The target is Shufflon protein B from Streptomyces.

Target sequence: MRVVESSEVTIPPAAGGYPGRAVAVAECPAGETRTGGGAVVTAGNSYADRYHLTASAPISGERWWAFATNSDPSNAGTLKAYAICAKVVKNPTLTTP

Starting nanobody binder, numbered sequentially along the chain: QVQLQESGGGLVQAGGSLRLSCAVSGSISSDDDMGWYRQAPGKQREFVASILIGGYTSYRDSVKGRFTISRDNAKNTVYLQMNSLKPEDTAVYYCNALKVGTSSSSPQPSYWGQGTQVTVSS

Predicted structure:
Amino acid sequence: MRVVESSEVTIPPAAGGYPGRAVAVAECPAGETRTGGGAVVTAGNSYADRYHLTASAPISGERWWAFATNSDPSNAGTLKAYAICAKVVKNPTLTTP
Amino acid sequence: QVQLQESGGGLVQAGGSLRLSCAVSGSISSDDDMGWYRQAPGKQREFVASILIGGYTSYRDSVKGRFTISRDNAKNTVYLQMNSLKPEDTAVYYCNALKVGTSSSSPQPSYWGQGTQVTVSS
Repeated sequence: MRVVESSEVTIPPAAGGYPGRAVAVAECPAGETRTGGGAVVTAGNSYADRYHLTASAPISGERWWAFATNSDPSNAGTLKAYAICAKVVKNPTLTTP
Repeated sequence: QVQLQESGGGLVQAGGSLRLSCAVSGSISSDDDMGWYRQAPGKQREFVASILIGGYTSYRDSVKGRFTISRDNAKNTVYLQMNSLKPEDTAVYYCNALKVGTSSSSPQPSYWGQGTQVTVSS
């Protein structure tokens, strides 16, 4: 089992009356199944309450996606998504006595 | 390069309906975030509805139950069905796209249409 990271995506500052927005997607390698995931938003300053992770969920194609917003007018943040990936193994479970 | 063209705006009486269309040209996928925003004179542009990666939808509270966003990936078109329209829905409506998965150091490309006017008379 391993963790696959998305590229780090910039969440731009708010502009024109809209929050900055970013989407990150982590994708498991071919032959692996996504078993979970997560995301992190990193604030660009000490006002962490201006940076919001608004979605973190599984999607098709063995991927995990995340969506974040940034209401800070001047500073960017960053977003990463993570997919937890495992190789599919046909169950080798032995019958117990 | 992505280009967006809105259509379907017009003048309608309160309680009426309109369907906005956003035709998308260029490279866009079902994974990209598509949405509608609106701006009334003298006000900031505000979020109306989005259809996100995976088909998740989100709405501004004041339009929930009245507006429905949908997309037809075969036609590269996003729709906003607006029912039970009120005078406060009067605005220019903009289609927006946010492309997924650009470089780690750059903002993801965001594209806007030119807007379509919706006017709701009382």

All structures and changes in binding described here are computed predictions, not measurements.

## Design 1: positions 56 and 104

With tyrosine 56 changed to valine and serine 104 to isoleucine, the binder is predicted to be inferior to the baseline, which is the starting nanobody. Tyr56, in the binder's CDR2 loop, lies against the target's Ala57 and Trp65, while Ser104 in CDR3 only grazes target residues Ser7 to Thr10. Valine may be too short to replace the ring, but the variant has no reliable pose, and either change could be responsible.

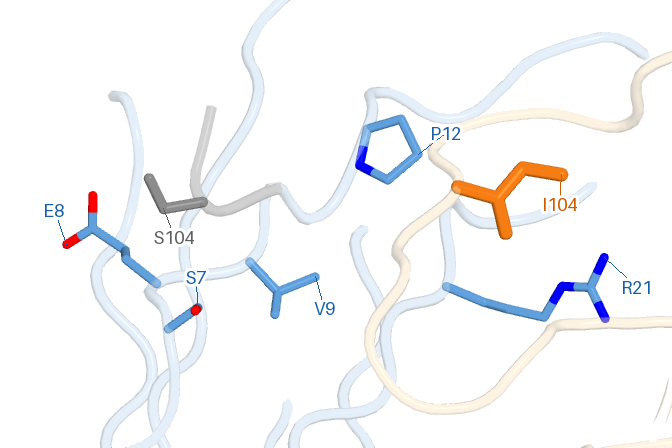
Serine 104 to isoleucine, overlaid on the baseline pose near target Ser7, Glu8 and Val9, with the old side chain gray, the new one orange and target residues blue. Each close-up shows one of several predicted models, with close polar atoms joined by dashes; a bond that most other predictions lack is treated as absent in the text.

## Design 2: positions 31 and 56

Changing aspartate 31 to serine and tyrosine 56 to histidine gives looser predicted binding than the baseline. Asp31, in CDR1, forms a salt bridge with the target's Arg63, which neutral serine cannot do. Histidine offers target Trp65 a smaller, more polar ring. Both could hurt, though the variant's placement is too uncertain to tell.

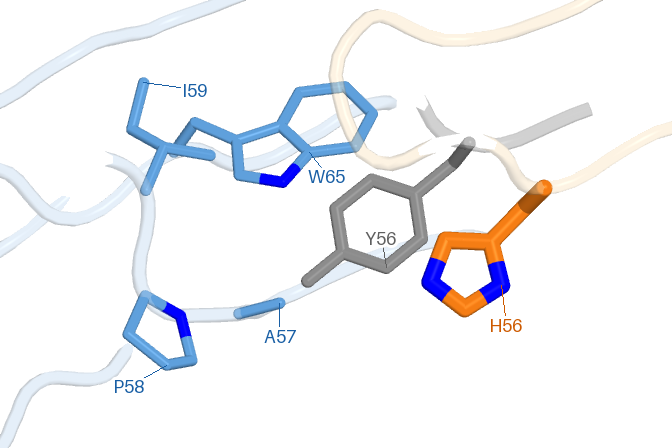
Tyrosine 56 to histidine, beside target Ala57, Ile59 and Trp65.

## Design 3: positions 53 and 105

For the variant changing isoleucine 53 to proline and serine 105 to aspartate, predicted affinity decreases. Ile53 in CDR2 rests on the target's hydrophobic Ile59 and Trp65, and the backbone of Ser105 in CDR3 hydrogen-bonds to target Thr10. Proline might distort CDR2, and aspartate adds negative charge near target Glu8, but no dependable pose supports either explanation.

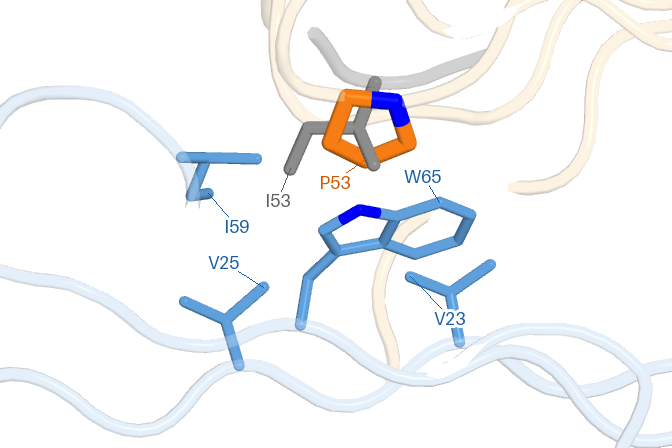
Isoleucine 53 to proline, with target Val23, Val25, Ile59 and Trp65.

## Design 4: positions 101 and 108

Relative to the baseline, changing glycine 101 to asparagine and glutamine 108 to arginine makes a poorer predicted binder. In CDR3, Gly101 has no lasting target contact, whereas Gln108 sits against target Val9 and Val23 and hydrogen-bonds to the Val23 backbone. Long, charged arginine may suit those valines badly, or the loop may need glycine's flexibility. The new contacts are unresolved.

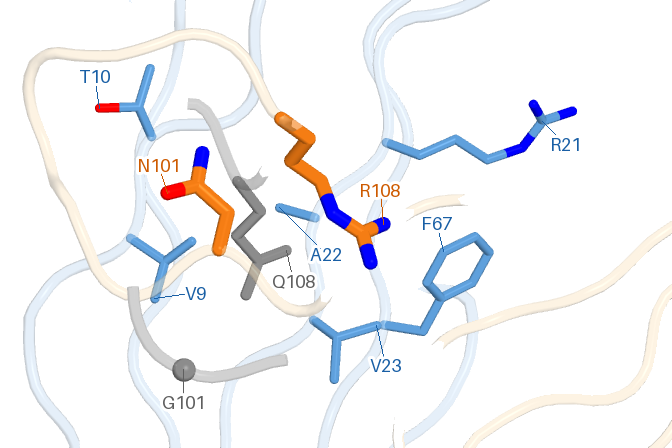
Glutamine 108 to arginine and glycine 101 to asparagine, with target Val9, Arg21 and Val23.

## Design 5: position 54

For glycine 54 to tyrosine, the model expects binding to fall. Gly54 in CDR2 just brushes the target's Ile59, and the variant cannot be placed with confidence. Since the change stands alone, the loop plausibly lacks room for a ring or needs a backbone shape that glycine adopts easily.

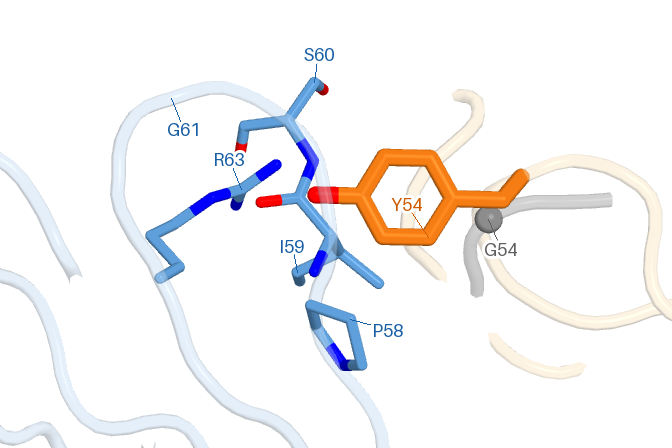
Glycine 54 to tyrosine, overlaid on the baseline pose near target Ile59, Ser60 and Arg63.

## Design 6: positions 53, 107 and 108

With isoleucine 53 changed to tyrosine, proline 107 to lysine and glutamine 108 to arginine, the binder is expected to be inferior. The original residues all make nonpolar contacts with the target: Ile53 with Ile59 and Trp65, Pro107 with Pro12, and Gln108 with Val9 and Val23. Extra bulk or positive charge could upset these, but no trustworthy pose emerges to single out a cause.

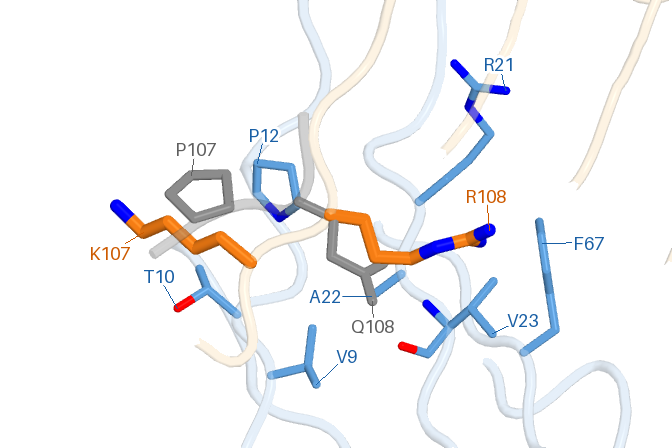
Glutamine 108 to arginine and proline 107 to lysine, overlaid on the baseline pose near target Val9, Pro12 and Val23.

## Design 7: position 106

Changing serine 106 to isoleucine is predicted to loosen binding. Ser106 in CDR3 only skims the target's Thr10, and the variant's pose is uncertain, so contacts explain little. A bulky, branched side chain may hinder the loop from lying along the target.

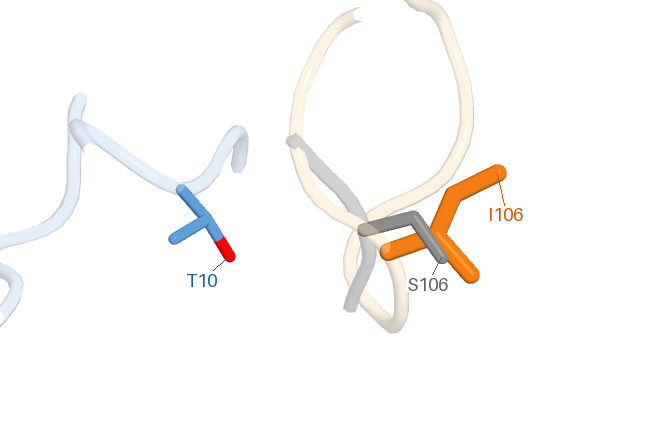
Serine 106 to isoleucine, beside target Thr10.

## Design 8: positions 33 and 103

The variant changing aspartate 33 to arginine and serine 103 to methionine has decreased predicted affinity. Asp33 in CDR1 makes only glancing contact with target Phe67, as Ser103 in CDR3 does with target Glu8. Reversing the charge at 33 could repel the target's Arg21, but the pose is unreliable and methionine may also contribute.

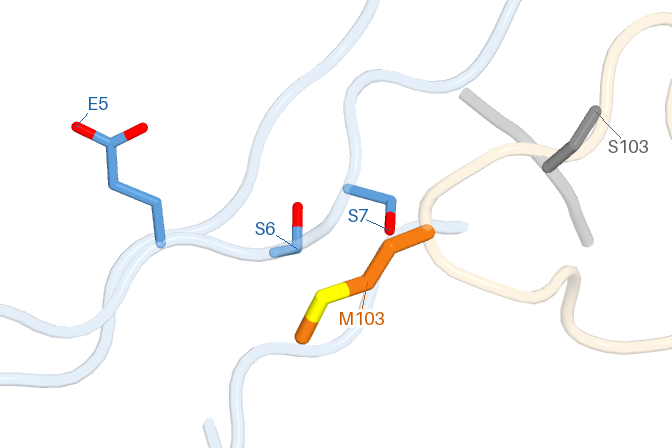
Serine 103 to methionine, overlaid on the baseline pose near target Glu5, Ser6 and Ser7.

## Design 9: position 53

Relative to the baseline, isoleucine 53 to tyrosine makes a poorer predicted binder, again without a settled pose. This isolates a change from design 6 and shows that it is unfavorable by itself. The target's Ile59 and Trp65 seem to suit isoleucine's shape better than a long, flat ring.

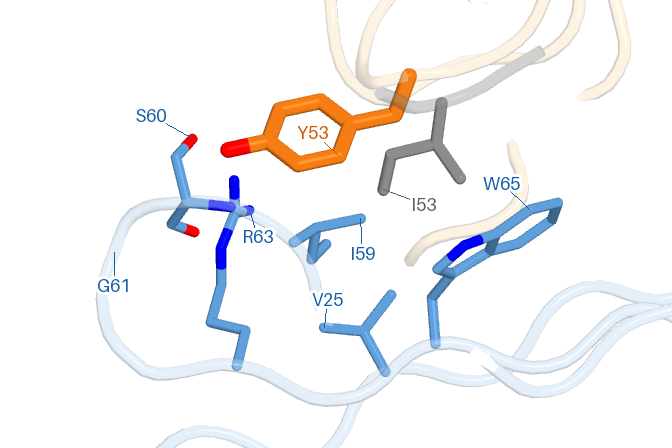
Isoleucine 53 to tyrosine, overlaid on the baseline pose near target Ile59, Arg63 and Trp65.

## Design 10: positions 33 and 108

For aspartate 33 to glutamate together with glutamine 108 to asparagine, the model expects binding to rise sharply. Glu33, longer by one carbon, forms a salt bridge with the target's Arg21 and lies against its Phe67. The shorter Asn108 gives up target Val9 but keeps both the packing and the backbone hydrogen bond with Val23.

Elsewhere, binder Gln44 gains contact with target Gly16 and binder Pro107 with target Thr10, while binder Tyr56 leaves target Ala57. The salt bridge is an attractive explanation, although neither change is tested alone. Both carry forward into a new baseline.

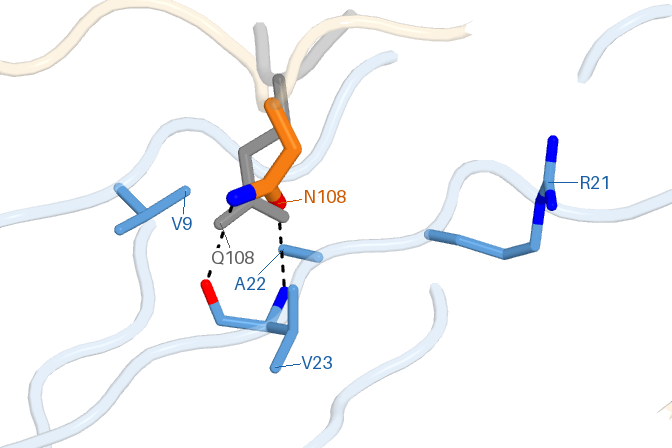
Glutamine 108 to asparagine, with target Val9, Arg21, Ala22 and Val23.

## Design 11: positions 31 and 108

With aspartate 31 changed to phenylalanine and asparagine 108 to glutamine, the binder is predicted to be far inferior to the baseline. Phenylalanine cannot maintain the salt bridge to target Arg63, and glutamine restores the longer side chain beside target Val23. Glu33 is still present, so it does not guarantee a good result. No credible pose shows which change costs more.

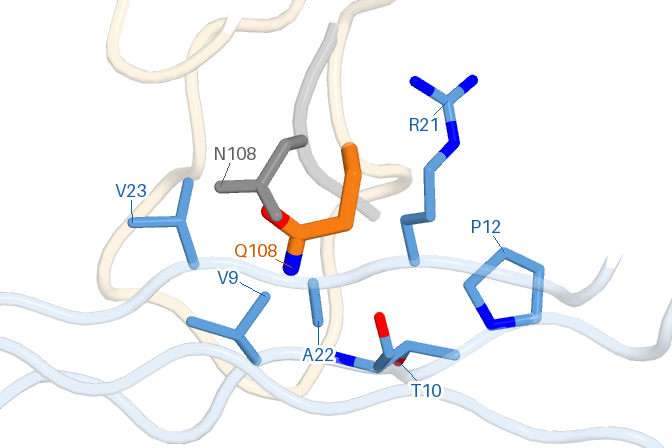
Asparagine 108 to glutamine, overlaid on the baseline pose near target Val9, Arg21 and Val23.

## Design 12: position 105

Changing serine 105 to glycine gives tighter predicted binding. Ser105 bonds to the target's Thr10 through its own backbone, including a backbone-to-backbone hydrogen bond. Gly105 keeps a hydrogen bond to Thr10 but pairs backbones with target Glu8 instead, and binder Thr102 gains packing against target Val9. Removing the side chain probably lets CDR3 settle more comfortably along this stretch. The design becomes the baseline.

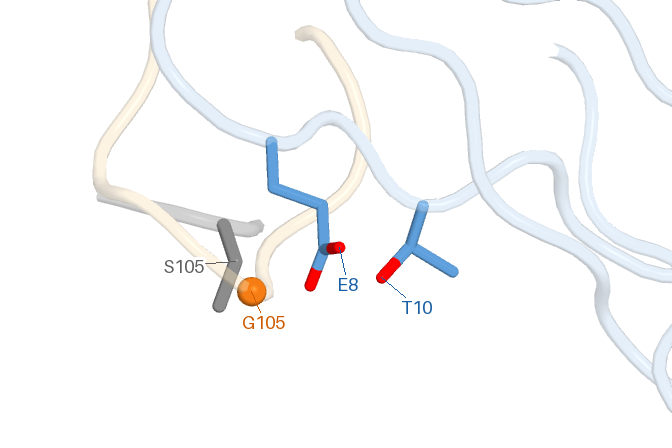
Serine 105 to glycine, beside target Glu8 and Thr10.

## Design 13: position 98

The leucine 98 to isoleucine variant's predicted affinity decreases. Leu98 in CDR3 lies against the target's Arg21 and Phe67, whereas Ile98 keeps only Arg21. The binder's Tyr37 and Asn96 also lose their hydrogen bonds to Arg21. New ones, from binder Ser50 to Arg21 and from binder Ser104 to the target's Glu8 backbone, apparently do not compensate. Moving the branch point closer to the backbone seems to disturb the network around Arg21, and Leu98 stays.

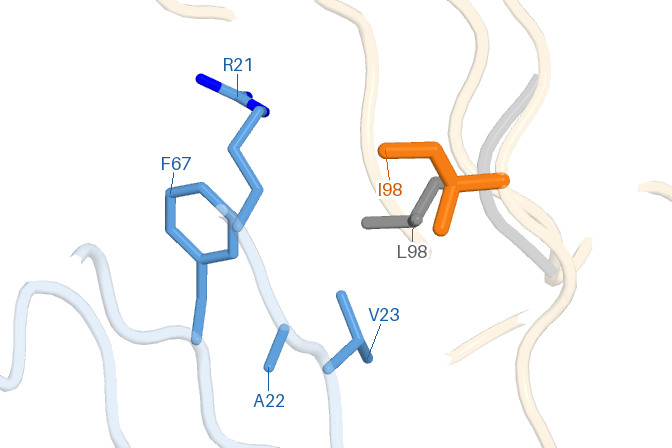
Leucine 98 to isoleucine, with target Arg21, Ala22, Val23 and Phe67.

## Design 14: positions 53, 103 and 108

Relative to the baseline, changing isoleucine 53 to valine, serine 103 to tyrosine and asparagine 108 to tyrosine makes a much poorer predicted binder. Valine offers less surface to target Ile59 and Trp65. The tyrosines add bulk where Ser103 grazes target Glu8 and where Asn108 bonds to the target's Val23 backbone. Without a reliable pose, the cause remains open.

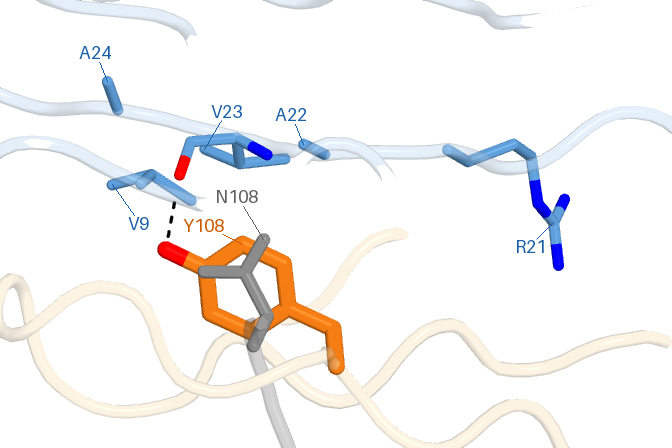
Asparagine 108 to tyrosine, with target Val9, Arg21, Val23 and Ala24.

## Design 15: positions 104, 106 and 107

For serine 104 to leucine, serine 106 to glycine and proline 107 to leucine together, the model expects binding roughly to hold. Leu104 loses serine's faint contact with target Ser7 and Glu8, while Gly106 preserves the backbone pairing with target Thr10. Leu107 keeps proline's contact with Thr10 and adds target Pro12.

Binder Asp31 gains a backbone hydrogen bond to target Trp65, and binder Leu98 gains target Ala22 and Val23. However, binder Tyr56 leaves Trp65, and binder Thr102 and Gly105 lose their backbone hydrogen bonds to target Ser7 and Glu8, respectively. Gains and losses appear to cancel, and the baseline stays.

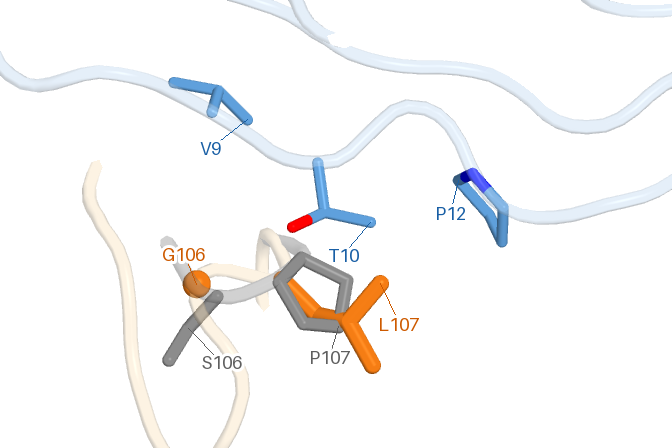
Serine 106 to glycine and proline 107 to leucine, beside target Val9, Thr10 and Pro12.

## Design 16: positions 52, 100 and 102

With leucine 52 changed to isoleucine, valine 100 to proline and threonine 102 to glycine, the binder is predicted to be superior to the baseline. Ile52 in CDR2 keeps target Trp65 but loses Phe67. Pro100 in CDR3 covers target Val23 and Val25, as valine does, and Gly102 gives up threonine's contacts with target Ser7 and Val9.

Binder Asp31 and Leu98 make the same gains as in design 15, while binder Tyr56 loses target Trp65 and Leu98 loses target Phe67. These trades do not clearly explain the improvement. Proline and glycine may favor the bound loop shape, but no change can be credited individually. All three are kept.

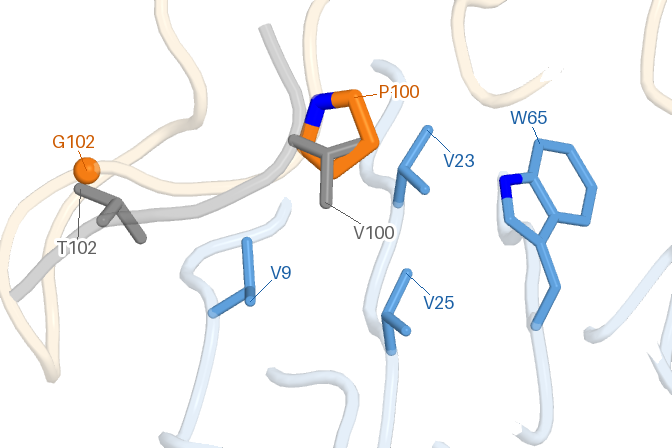
Valine 100 to proline and threonine 102 to glycine, with target Val9, Val23 and Val25.

## What the predictions favor

Design 16 is the best overall, with a confidently modelled interface and far better predicted binding than the starting nanobody. It carries Glu33, Ile52, Pro100, Gly102, Gly105 and Asn108.

Its sequence: QVQLQESGGGLVQAGGSLRLSCAVSGSISSDDEMGWYRQAPGKQREFVASIIIGGYTSYRDSVKGRFTISRDNAKNTVYLQMNSLKPEDTAVYYCNALKPGGSSGSPNPSYWGQGTQVTVSS

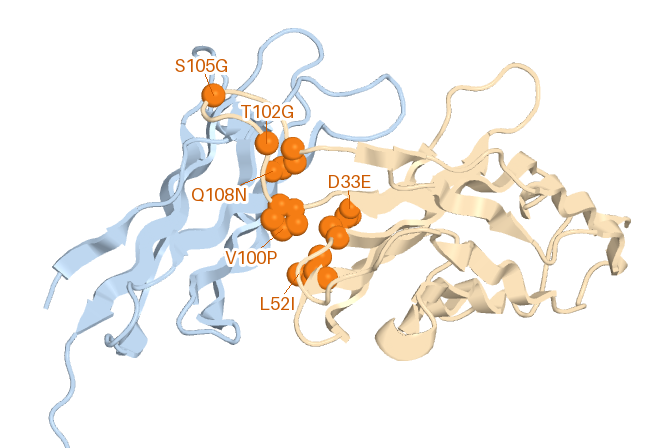
The whole final complex, with the target pale blue, the binder pale orange and side chains that differ from the start as orange spheres.

The predictions favor acidic partners for the target's arginines: binder Asp31 for Arg63, and the longer Glu33 for Arg21. The binder's Tyr37 and Asn96 also hydrogen-bond to Arg21, and leucine at 98 preserves that arrangement better than isoleucine.

The target's hydrophobic surfaces suit modest aliphatic side chains, with binder Ile52 on Trp65, Ile53 on Ile59 and Trp65, and Pro100 on Val23 and Val25. The binder's framework residues Tyr37, Arg45 and Trp112 lie against target Tyr18, though none is varied here.

Along target Glu8 to Thr10, the favored binder makes backbone hydrogen bonds through small residues, glycine at 105 and serine or perhaps glycine at 106. A short amide at 108 reaches the target's Val23 backbone.

The clearest changes to avoid in the binder, each predicted to weaken binding alone, are tyrosine at 53 or 54 and isoleucine at 98 or 106. Removing the negative charge at 31 or 33, or placing arginine or tyrosine at 108, also looks unfavorable, though that evidence comes only from combined changes.